Student: Which surface of the target, human ENPP4, does this nanobody cover? Numbering runs sequentially along each chain, not by an antibody scheme.

Target: LPPKLLLVSFDGFRADYLKNYEFPHLQNFIKEGVLVEHVKNVFITKTFPNHYSIVTGLYEESHGIVANSMYDAVTKKHFSDSNDKDPFWWNEAVPIWVTNQLQENRSSAAAMWPGTDVPIHDTISSYFMNYNSSVSFEERLNNITMWLNNSNPPVTFATLYWEEPDASGHKYGPEDKENMSRVLKKIDDLIGDLVQRLKMLGLWENLNVIITSDHGMTQCSQDRLINLDSCIDHSYYTLIDLSPVAAILPKINRTEVYNKLKNCSPHMNVYLKEDIPNRFYYQHNDRIQPIILVADEGWTIVLNESSQKLGDHGYDNSLPSMHPFLAAHGPAFHKGYKHSTINIVDIYPMMCHILGLKPHPNNGTFGHTKCLLVDQWCI

Starting binder: EVQLVESGGGVVQPGRSLRLSCAASGFTFSRYDMHWVRQAPGKGLEWIGNIYHSGSTYYNPSLKSLVTISRDDSTNTLYLQMNSLRAEDTAIYYCARDYWGEARTSFFDYWGKGTLVTVSS

The two are predicted to dock like this:
């Protein structure tokens, strides 16, 4: 029988929530499987870029989903959460579900994972849901498990996406112990439901399951605002994205715009595109704007107004607060093994190995994850 | 305080046109992308389309030939023009402000209270 893999993302699940809150169901999952305590994600530490990095093994500059909000000056196309279905944006890479279902006698299924309702290289996931945030976790899980039981051709790779704890992290902030405890308890119950459903359907023993996330969350404050309008007249540029990484398309000479911004705040770094730090791997794509502004952790760039966010993400990917975790269980994985750190791009070649797929060229390193796998010599 | 107030709803005969307005206050309207969303009786929310602060528009493919979204930044007003109305277009219509750089994990950050459109002969 071909190996099967379910990849699950709980958006905005900060790695240290595992230490700071109780997760009886997730801890049981980990005890019988593996844990990676920190996953170093890609910059910028936003939802669409990191979900695509997981499934392509590529840095954002290489896969082309460089932010949640993008603009292409040549085609004049816009990308956003409400306008994410044009294949133009996604076609700079080949995600694993496309590679998987192009194999003989294999199909892929998806419940809401970013990009899975888009035909990428003229190929859409064999079974999928159009994105709709009002669809319950239970309904998403029902569809995924129904499709995993489909025998012709068998679903060998499936994805499942859930919006929490990211939504609540923005609303309350990660330091709100009362509200975050309640939210994270609900998420743990959903993980319990997932495992129970897989056991009841006879899938649990032969299905590899990865539970991970795209990024963490840091605390914001009305005391930490950067008012962009106090530094530069808005007529001098087009704003493509705002906070915590602003994307600036100059309407006048780029050097003039840069000079107006460079001393705007000691809590914000201003980069010409060619000066973006090499460690971000965030330079070599036309979708990255000529000037970016990167706020310090916990600071919010605003347009002369207060901020509604009590928590945010998108900051420097070296920050532990931006890092998610990864847990996995199944026949491919060791039992009771803990690992400290991998890069988020490393997940792709590991998944390709588990599924017996030849990976496309990517930025991941298989060696970083081979200690998680029973069929690999760890040293 | 951010406020969005829809107007222009009411009872209209099939085949007719209707223009809805959304008055915005409490923020720099010209800097934000805006959306129209509707909810038919007993149904979930249906996205109609958006307009970027640049003026570019995108529409739900099923509605593209029937609707036009525009904005007037000098009056802080968002518009929805609907043509050739049908009974199934009966719904509460909402305007909403886009959440900068956010994806998947929050609704639009501010919504109006909605305006009811009833298409009935």
């Amino acid at each position: 029988l071909p190996p099967k893999l379910l990849l699950v993302s709980f958006d905005g699940f900060r790695a240290d929530y595992l230490k700071n809150y109780e997760f009886p169901h997730l801890q049981n999952f980990i005890k019988e499987g593996v844990l990676v305590e920190h996953v170093k994600n890609v910059f910028i530490t936003k939802t669409f870029p990191n979900h695509y990095s997981i499934v392509t093994g590529l840095y954002e500059e290489s896969h082309g989903i460089v932010a949640n909000s993008m603009y292409d000056a040549v085609t004049k196309k816009h990308f956003s959460d409400s306008n994410d279905k044009d294949p133009f944006w996604w076609n700079e890479a080949v995600p694993i579900w496309v590679t998987n279902q192009l194999q003989e006698n294999r199909s892929s299924a998806a419940a809401m994972w970013p990009g899975t309702d888009v035909p990428i290289h003229d190929t859409i996931s064999s079974y999928f849901m159009n994105y709709n945030s009002s669809v319950s976790f239970e309904e998403r899980l029902n569809n995924i498990t129904m499709w995993l039981n489909n025998s012709n051709p068998p679903v060998t790779f499936a994805t499942l996406y859930w919006e929490e704890p990211d939504a609540s992290g923005h609303k309350y902030g990660p330091e709100d112990k009362e509200n975050m405890s309640r939210v994270l308890k609900k998420i743990d119950d959903l993980i319990g439901d997932l495992v129970q459903r897989l056991k009841m359907l006879g899938l649990w023993e032969n299905l590899n399951v990865i539970i991970t996330s795209d990024h963490g969350m840091t605390q914001c404050s009305q005391d930490r605002l950067i008012n962009l309008d106090s530094c530069i007249d808005h007529s001098y540029y087009t704003l493509i994205d705002l906070s915590p990484v602003a994307a600036i398309l100059p309407k006048i000479n780029r050097t003039e715009v840069y000079n107006k911004l460079k001393n705007c705040s000691p809590h914000m770094n201003v980069y010409l595109k060619e000066d973006i730090p090499n460690r971000f791997y965030y330079q070599h794509n036309d979708r990255i704007q000529p000037i970016i502004l990167v706020a310090d952790e916990g600071w919010t760039i605003v347009l002369n107004e207060s901020s509604q966010k009590l928590g945010d993400h998108g900051y420097d990917n070296s920050l532990p607060s931006m890092h998610p975790f990864l847990a996995a269980h199944g026949p491919a994985f060791h039992k009771g093994y803990k690992h400290s750190t991998i890069n988020i791009v490393d997940i792709y070649p590991m998944m390709c190995h588990i599924l017996g797929l030849k990976p496309h060229p990517n930025n991941g390193t298989f060696g970083h994850t081979k200690c998680l796998l029973v069929d690999q010599w760890c040293i | 305080e951010v406020q969005l107030v829809e107007s222009g709803g009411g009872v209209v005969q099939p085949g007719r046109s209707l223009r809805l307005s959304c008055a915005a206050s409490g923020f720099t309207f010209s800097r934000y992308d805006m959306h129209w969303v509707r909810q038919a009786p007993g149904k979930g929310l249906e996205w109609i389309g958006n307009i970027y602060h640049s003026g570019s528009t995108y529409y739900n493919p099923s509605l593209k030939s029937l609707v036009t979204i525009s904005r007037d930044d000098s009056t802080n007003t968002l518009y929805l023009q609907m043509n050739s109305l049908r009974a199934e277009d009966t719904a509460i219509y909402y305007c909403a402000r886009d959440y900068w750089g956010e994806a998947r994990t929050s609704f639009f950050d501010y919504w109006g209270k909605g305006t009811l459109v009833t298409v009935s002969s």

Tutor: Its CDR3 reaches into a pocket lined by target T47, F48 and N68. CDR2 covers the target's H78 to N83 stretch, and CDR1 lies by target D229 and H234. All structures and binding effects here are computed, not measured.

Student: Binder H35, in CDR1, grazes target S82. Quick check on H35N: gain, loss, or wash?

Tutor: A predicted wash, so the parent stays. Asparagine also only brushes S82, suggesting that neither side chain contributes much.

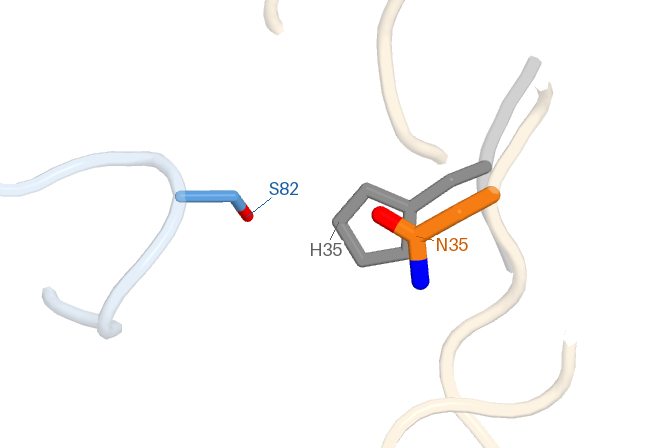
H35N beside target S82, with the old side chain gray, the new one orange and target residues blue. Here and below, any dashes link polar atoms that lie close in one sampled model; the text counts only contacts that most of the models share.

Student: D33, also in CDR1, has no lasting target contact. Is D33S favourable or unfavourable?

Tutor: Favourable in the prediction, and it becomes the parent. Serine makes no lasting contact either, so direct contacts don't explain this. Removing a charge near the interface may help.

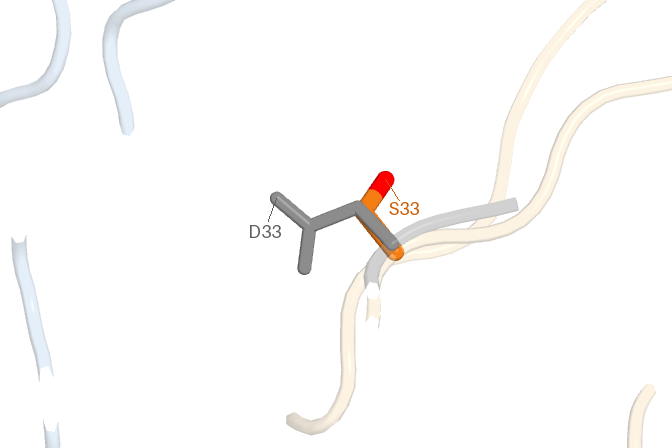
D33S, with no target residue near enough to draw.

Student: I'm thinking about S33A/H35Y, where only the histidine reaches the target, just brushing S82. Worth it?

Tutor: Probably not; binding is predicted to fall. Y35 packs against S82 and hydrogen-bonds to it, but binder Y32 and G101 lose hydrogen bonds to target E305 and K46. The larger ring may displace neighbouring loops.

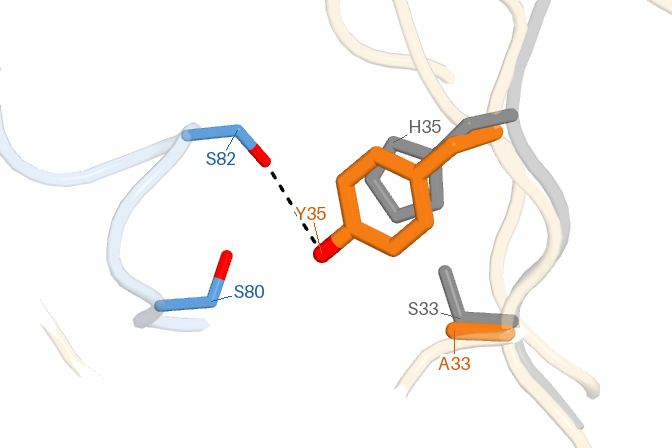
S33A/H35Y with target S80 and S82.

Student: N50, in CDR2, also skims target S82. Is S33A/N50Y a gain, loss, or wash?

Tutor: A predicted loss. Y50 rests on S82 and hydrogen-bonds to target S80, while binder Y52 loses its own bond to S80. The tyrosines may be competing for one partner.

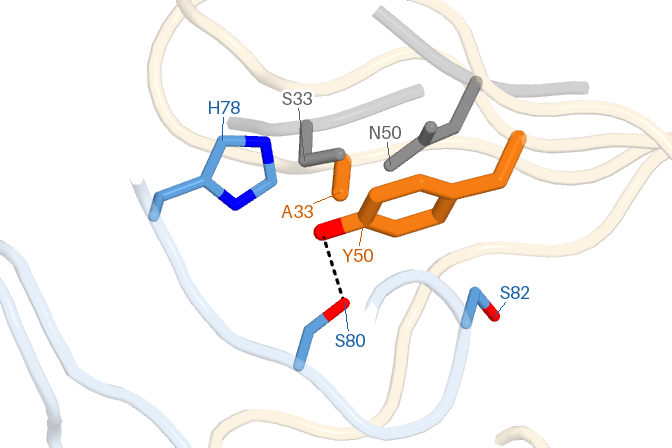
S33A/N50Y with target H78, S80 and S82.

Student: In CDR3, F108 has no stable target contact, while Y110 packs and hydrogen-bonds with target Q308. Is S33A/F108M/Y110V favourable?

Tutor: It looks neutral in the prediction, so the parent still carries just D33S. A33 and M108 stay off the target and V110 hardly reaches Q308, suggesting that the tyrosine's contacts are dispensable.

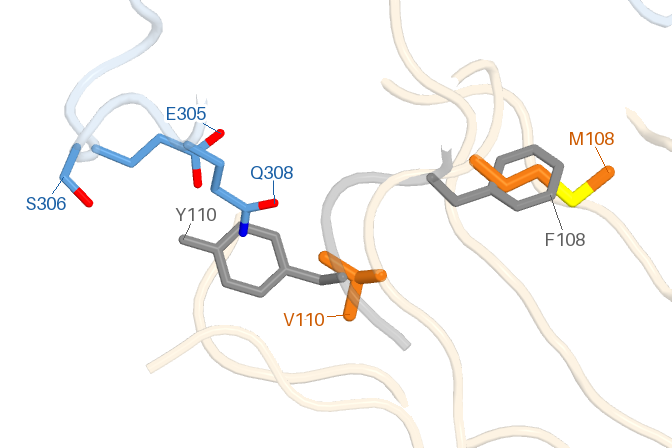
F108M/Y110V with target E305, S306 and Q308.

Student: A103, in CDR3, nestles against target T47, F48 and N68. Is S33A/A103G worth trying?

Tutor: Probably, yes. A gain is predicted, and this mutant becomes the parent. Glycine only skims the pocket, while binder S56 gains a hydrogen bond to the backbone of target K76. The loops may settle differently, but neither mutation can be credited alone.

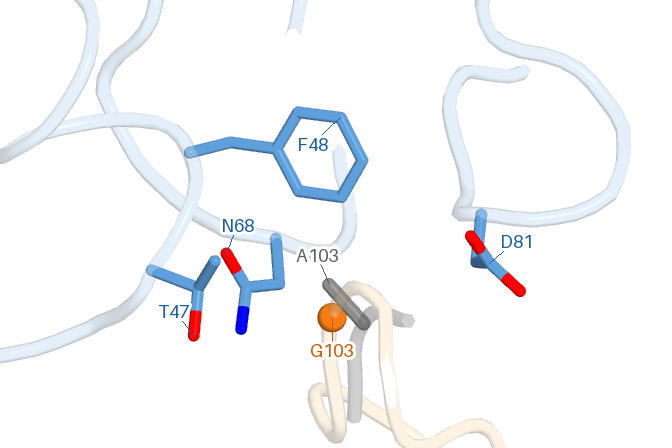
A103G with target T47, F48, N68 and D81.

Student: H53, in CDR2, leans on target T238, and G103 sits loosely in that pocket. H53S/G103A: gain, loss, or wash?

Tutor: A slight predicted gain, and both are carried forward. S53 lets go of the target, but A103 packs into the pocket again and binder R104 regains a backbone hydrogen bond to target D81. The methyl probably suits the pocket, which hints that A33 mattered in the previous gain.

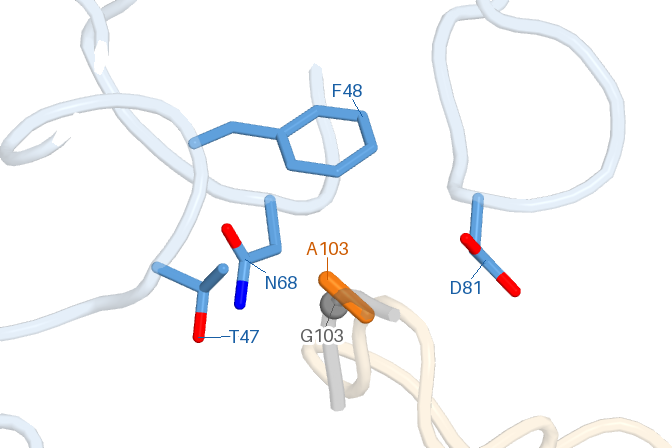
G103A with target T47, F48, N68 and D81.

Student: S53 has no steady partner, and T105, in CDR3, rests on target A167. Is S53H/T105G favourable or unfavourable?

Tutor: Slightly unfavourable, as modelled. H53 returns to target T238, but G105 only grazes target Y131 and E163, and binder S54 and Y58 lose contacts with target H78. Glycine may leave CDR3 less well supported.

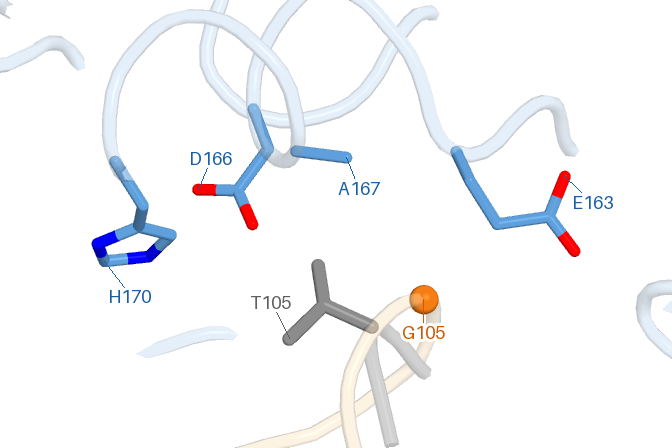
T105G with target E163, D166, A167 and H170.

Student: What about S53H/D98Q? Like S53, D98 in CDR3 has no regular target contact. Worth it?

Tutor: Not for binding; no change is expected, and the parent stands. H53 brushes target T238 and L239, and Q98 brushes target S80. New hydrogen bonds elsewhere may offset reduced pocket packing and the loss of binder R104's salt bridge to target D84.

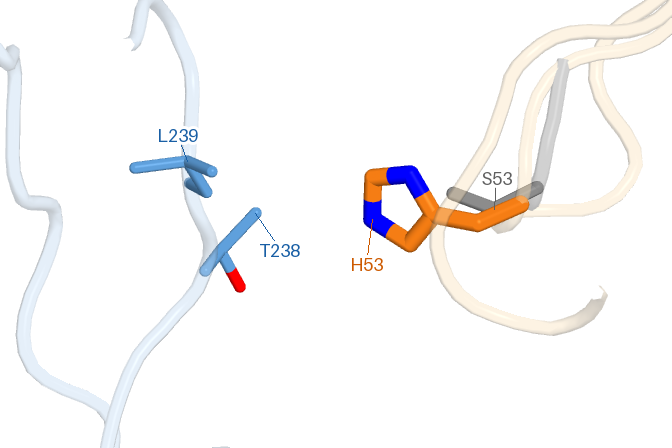
S53H with target T238 and L239.

Student: Y99, in CDR3, lies against target L242 and K309. Quick check on S53H/Y99H: gain, loss, or wash?

Tutor: A computed loss. H53 hydrogen-bonds to the backbone of target L239, but H99 holds no target contact. A smaller, more polar ring may suit position 99 poorly, though this mutant doesn't isolate it.

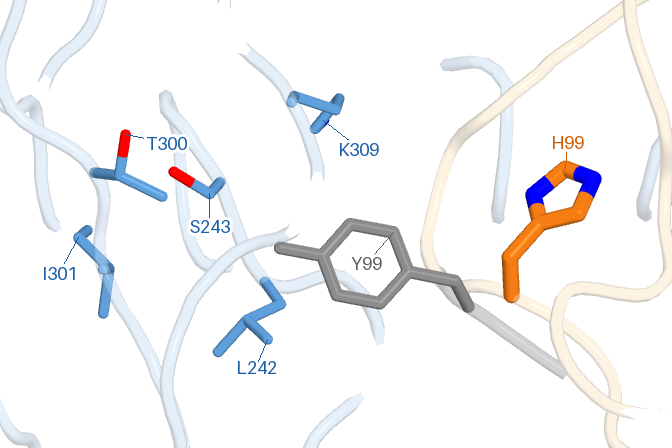
Y99H with nearby target residues, including L242 and K309.

Student: S54, in CDR2, hydrogen-bonds to target H78, next to the unengaged S53. Is S53H/S54E favourable or unfavourable?

Tutor: Slightly favourable by prediction, making it the parent. E54 keeps the bond, H53 just reaches target T238, and binder Y110 gains a hydrogen bond to target Q308. A carboxylate may be a good partner for H78's ring.

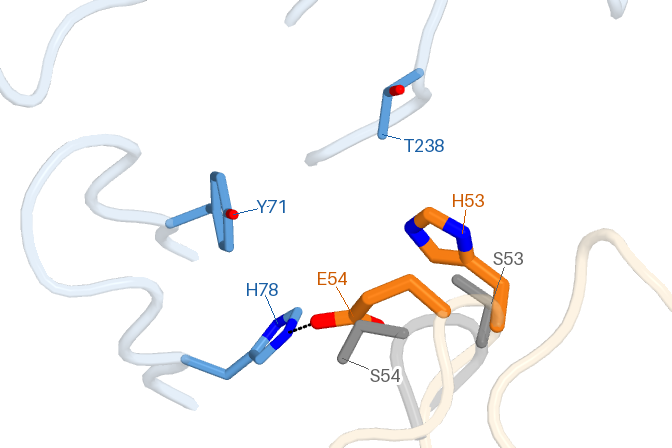
S53H/S54E with target Y71, H78 and T238.

Student: I'm considering S30D/E54T/G55D/D98H, across all three CDRs. Of the old residues, only E54 holds the target, through H78. Worth it?

Tutor: Probably, yes. Binding is predicted to improve, and all four are kept. D30 hydrogen-bonds to target H234, while T54 keeps the H78 bond and packs against target Y71 and H78. D55 has no steady partner, and H98 skims target S80 and S82. The added contacts at 30 and 54 could explain the gain, but the credit belongs to the set.

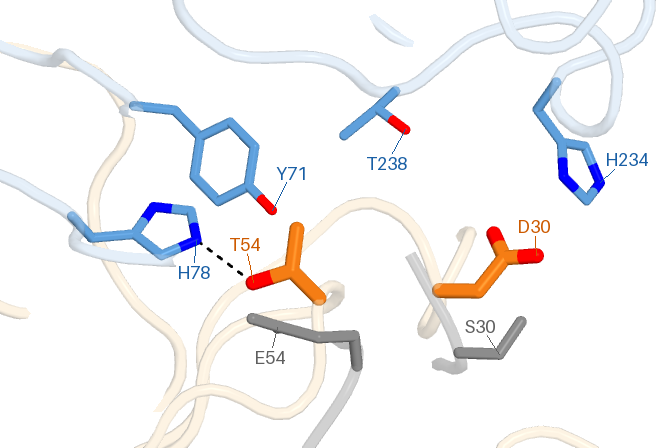
S30D/E54T with target Y71, H78, H234 and T238.

Student: In CDR1, T28 hydrogen-bonds to target D229 and rests on H234, which binder D30 also bonds to. T28D/D30S: gain, loss, or wash?

Tutor: A slight predicted loss, so it is dropped. Both new residues merely graze H234, and both hydrogen bonds disappear. D28 may also be repelled by target D229.

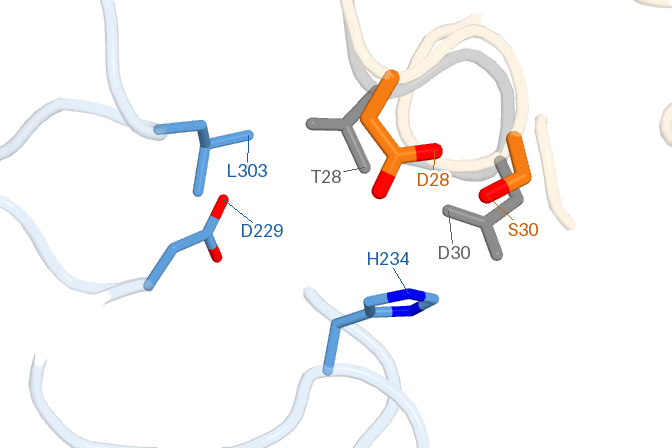
T28D/D30S with target D229, H234 and L303.

Student: Binder T54 contacts target Y71 and H78. In CDR3, Y99 now only brushes target K309, and F107 packs against target D81 and S82. Is T54D/Y99I/F107A favourable or unfavourable?

Tutor: Slightly favourable in the prediction, and it is kept. D54 retains the bond and packing with H78, I99 has no stable contact, and A107 hardly reaches S82. Binder W100 regains a hydrogen bond to target L239's backbone and packing on L303, although T28 and D30 lose their hydrogen bonds. Smaller CDR3 side chains may let W100 seat better.

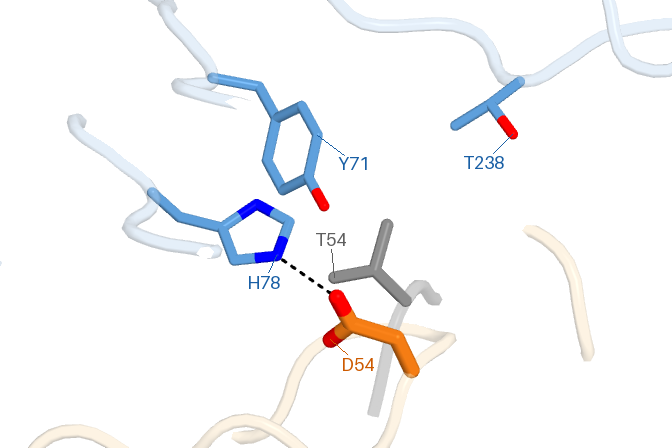
T54D with target Y71, H78 and T238.

Student: Which design comes out best overall?

Tutor: That mutant, which is S30D/D33A/S54D/G55D/D98H/Y99I/F107A relative to the start. It is predicted to bind far better than the starting design, with a confidently modelled interface.

Its sequence: EVQLVESGGGVVQPGRSLRLSCAASGFTFDRYAMHWVRQAPGKGLEWIGNIYHDDSTYYNPSLKSLVTISRDDSTNTLYLQMNSLRAEDTAIYYCARHIWGEARTSAFDYWGKGTLVTVSS

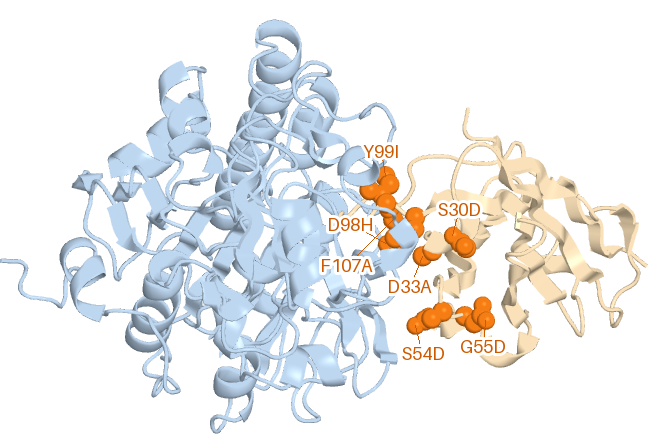
The whole final complex, with the target pale blue, the binder pale orange and side chains that differ from the start as orange spheres.

Student: So what does this target want from a binder?

Tutor: The predictions favour a CDR3 with a large aromatic, W100, against target L239, L242 and L303. Binder G101 offers its backbone to target K46 and N68, and a small A103 fits against T47 and F48. Arginines meet the target's acids: R104 pairs with D81 and D84, R97 with E305, and R31 with D229. Around target H78, the predictions favour binder tyrosines at 52 and 58 and a hydrogen-bonding side chain at 54.

They also favour a small, uncharged residue at binder position 33, even without direct contact. They lean against tyrosine at 35 or 50, histidine at 99 and, more weakly, glycine at 105 or aspartate at 28, though each of those appears only alongside another mutation.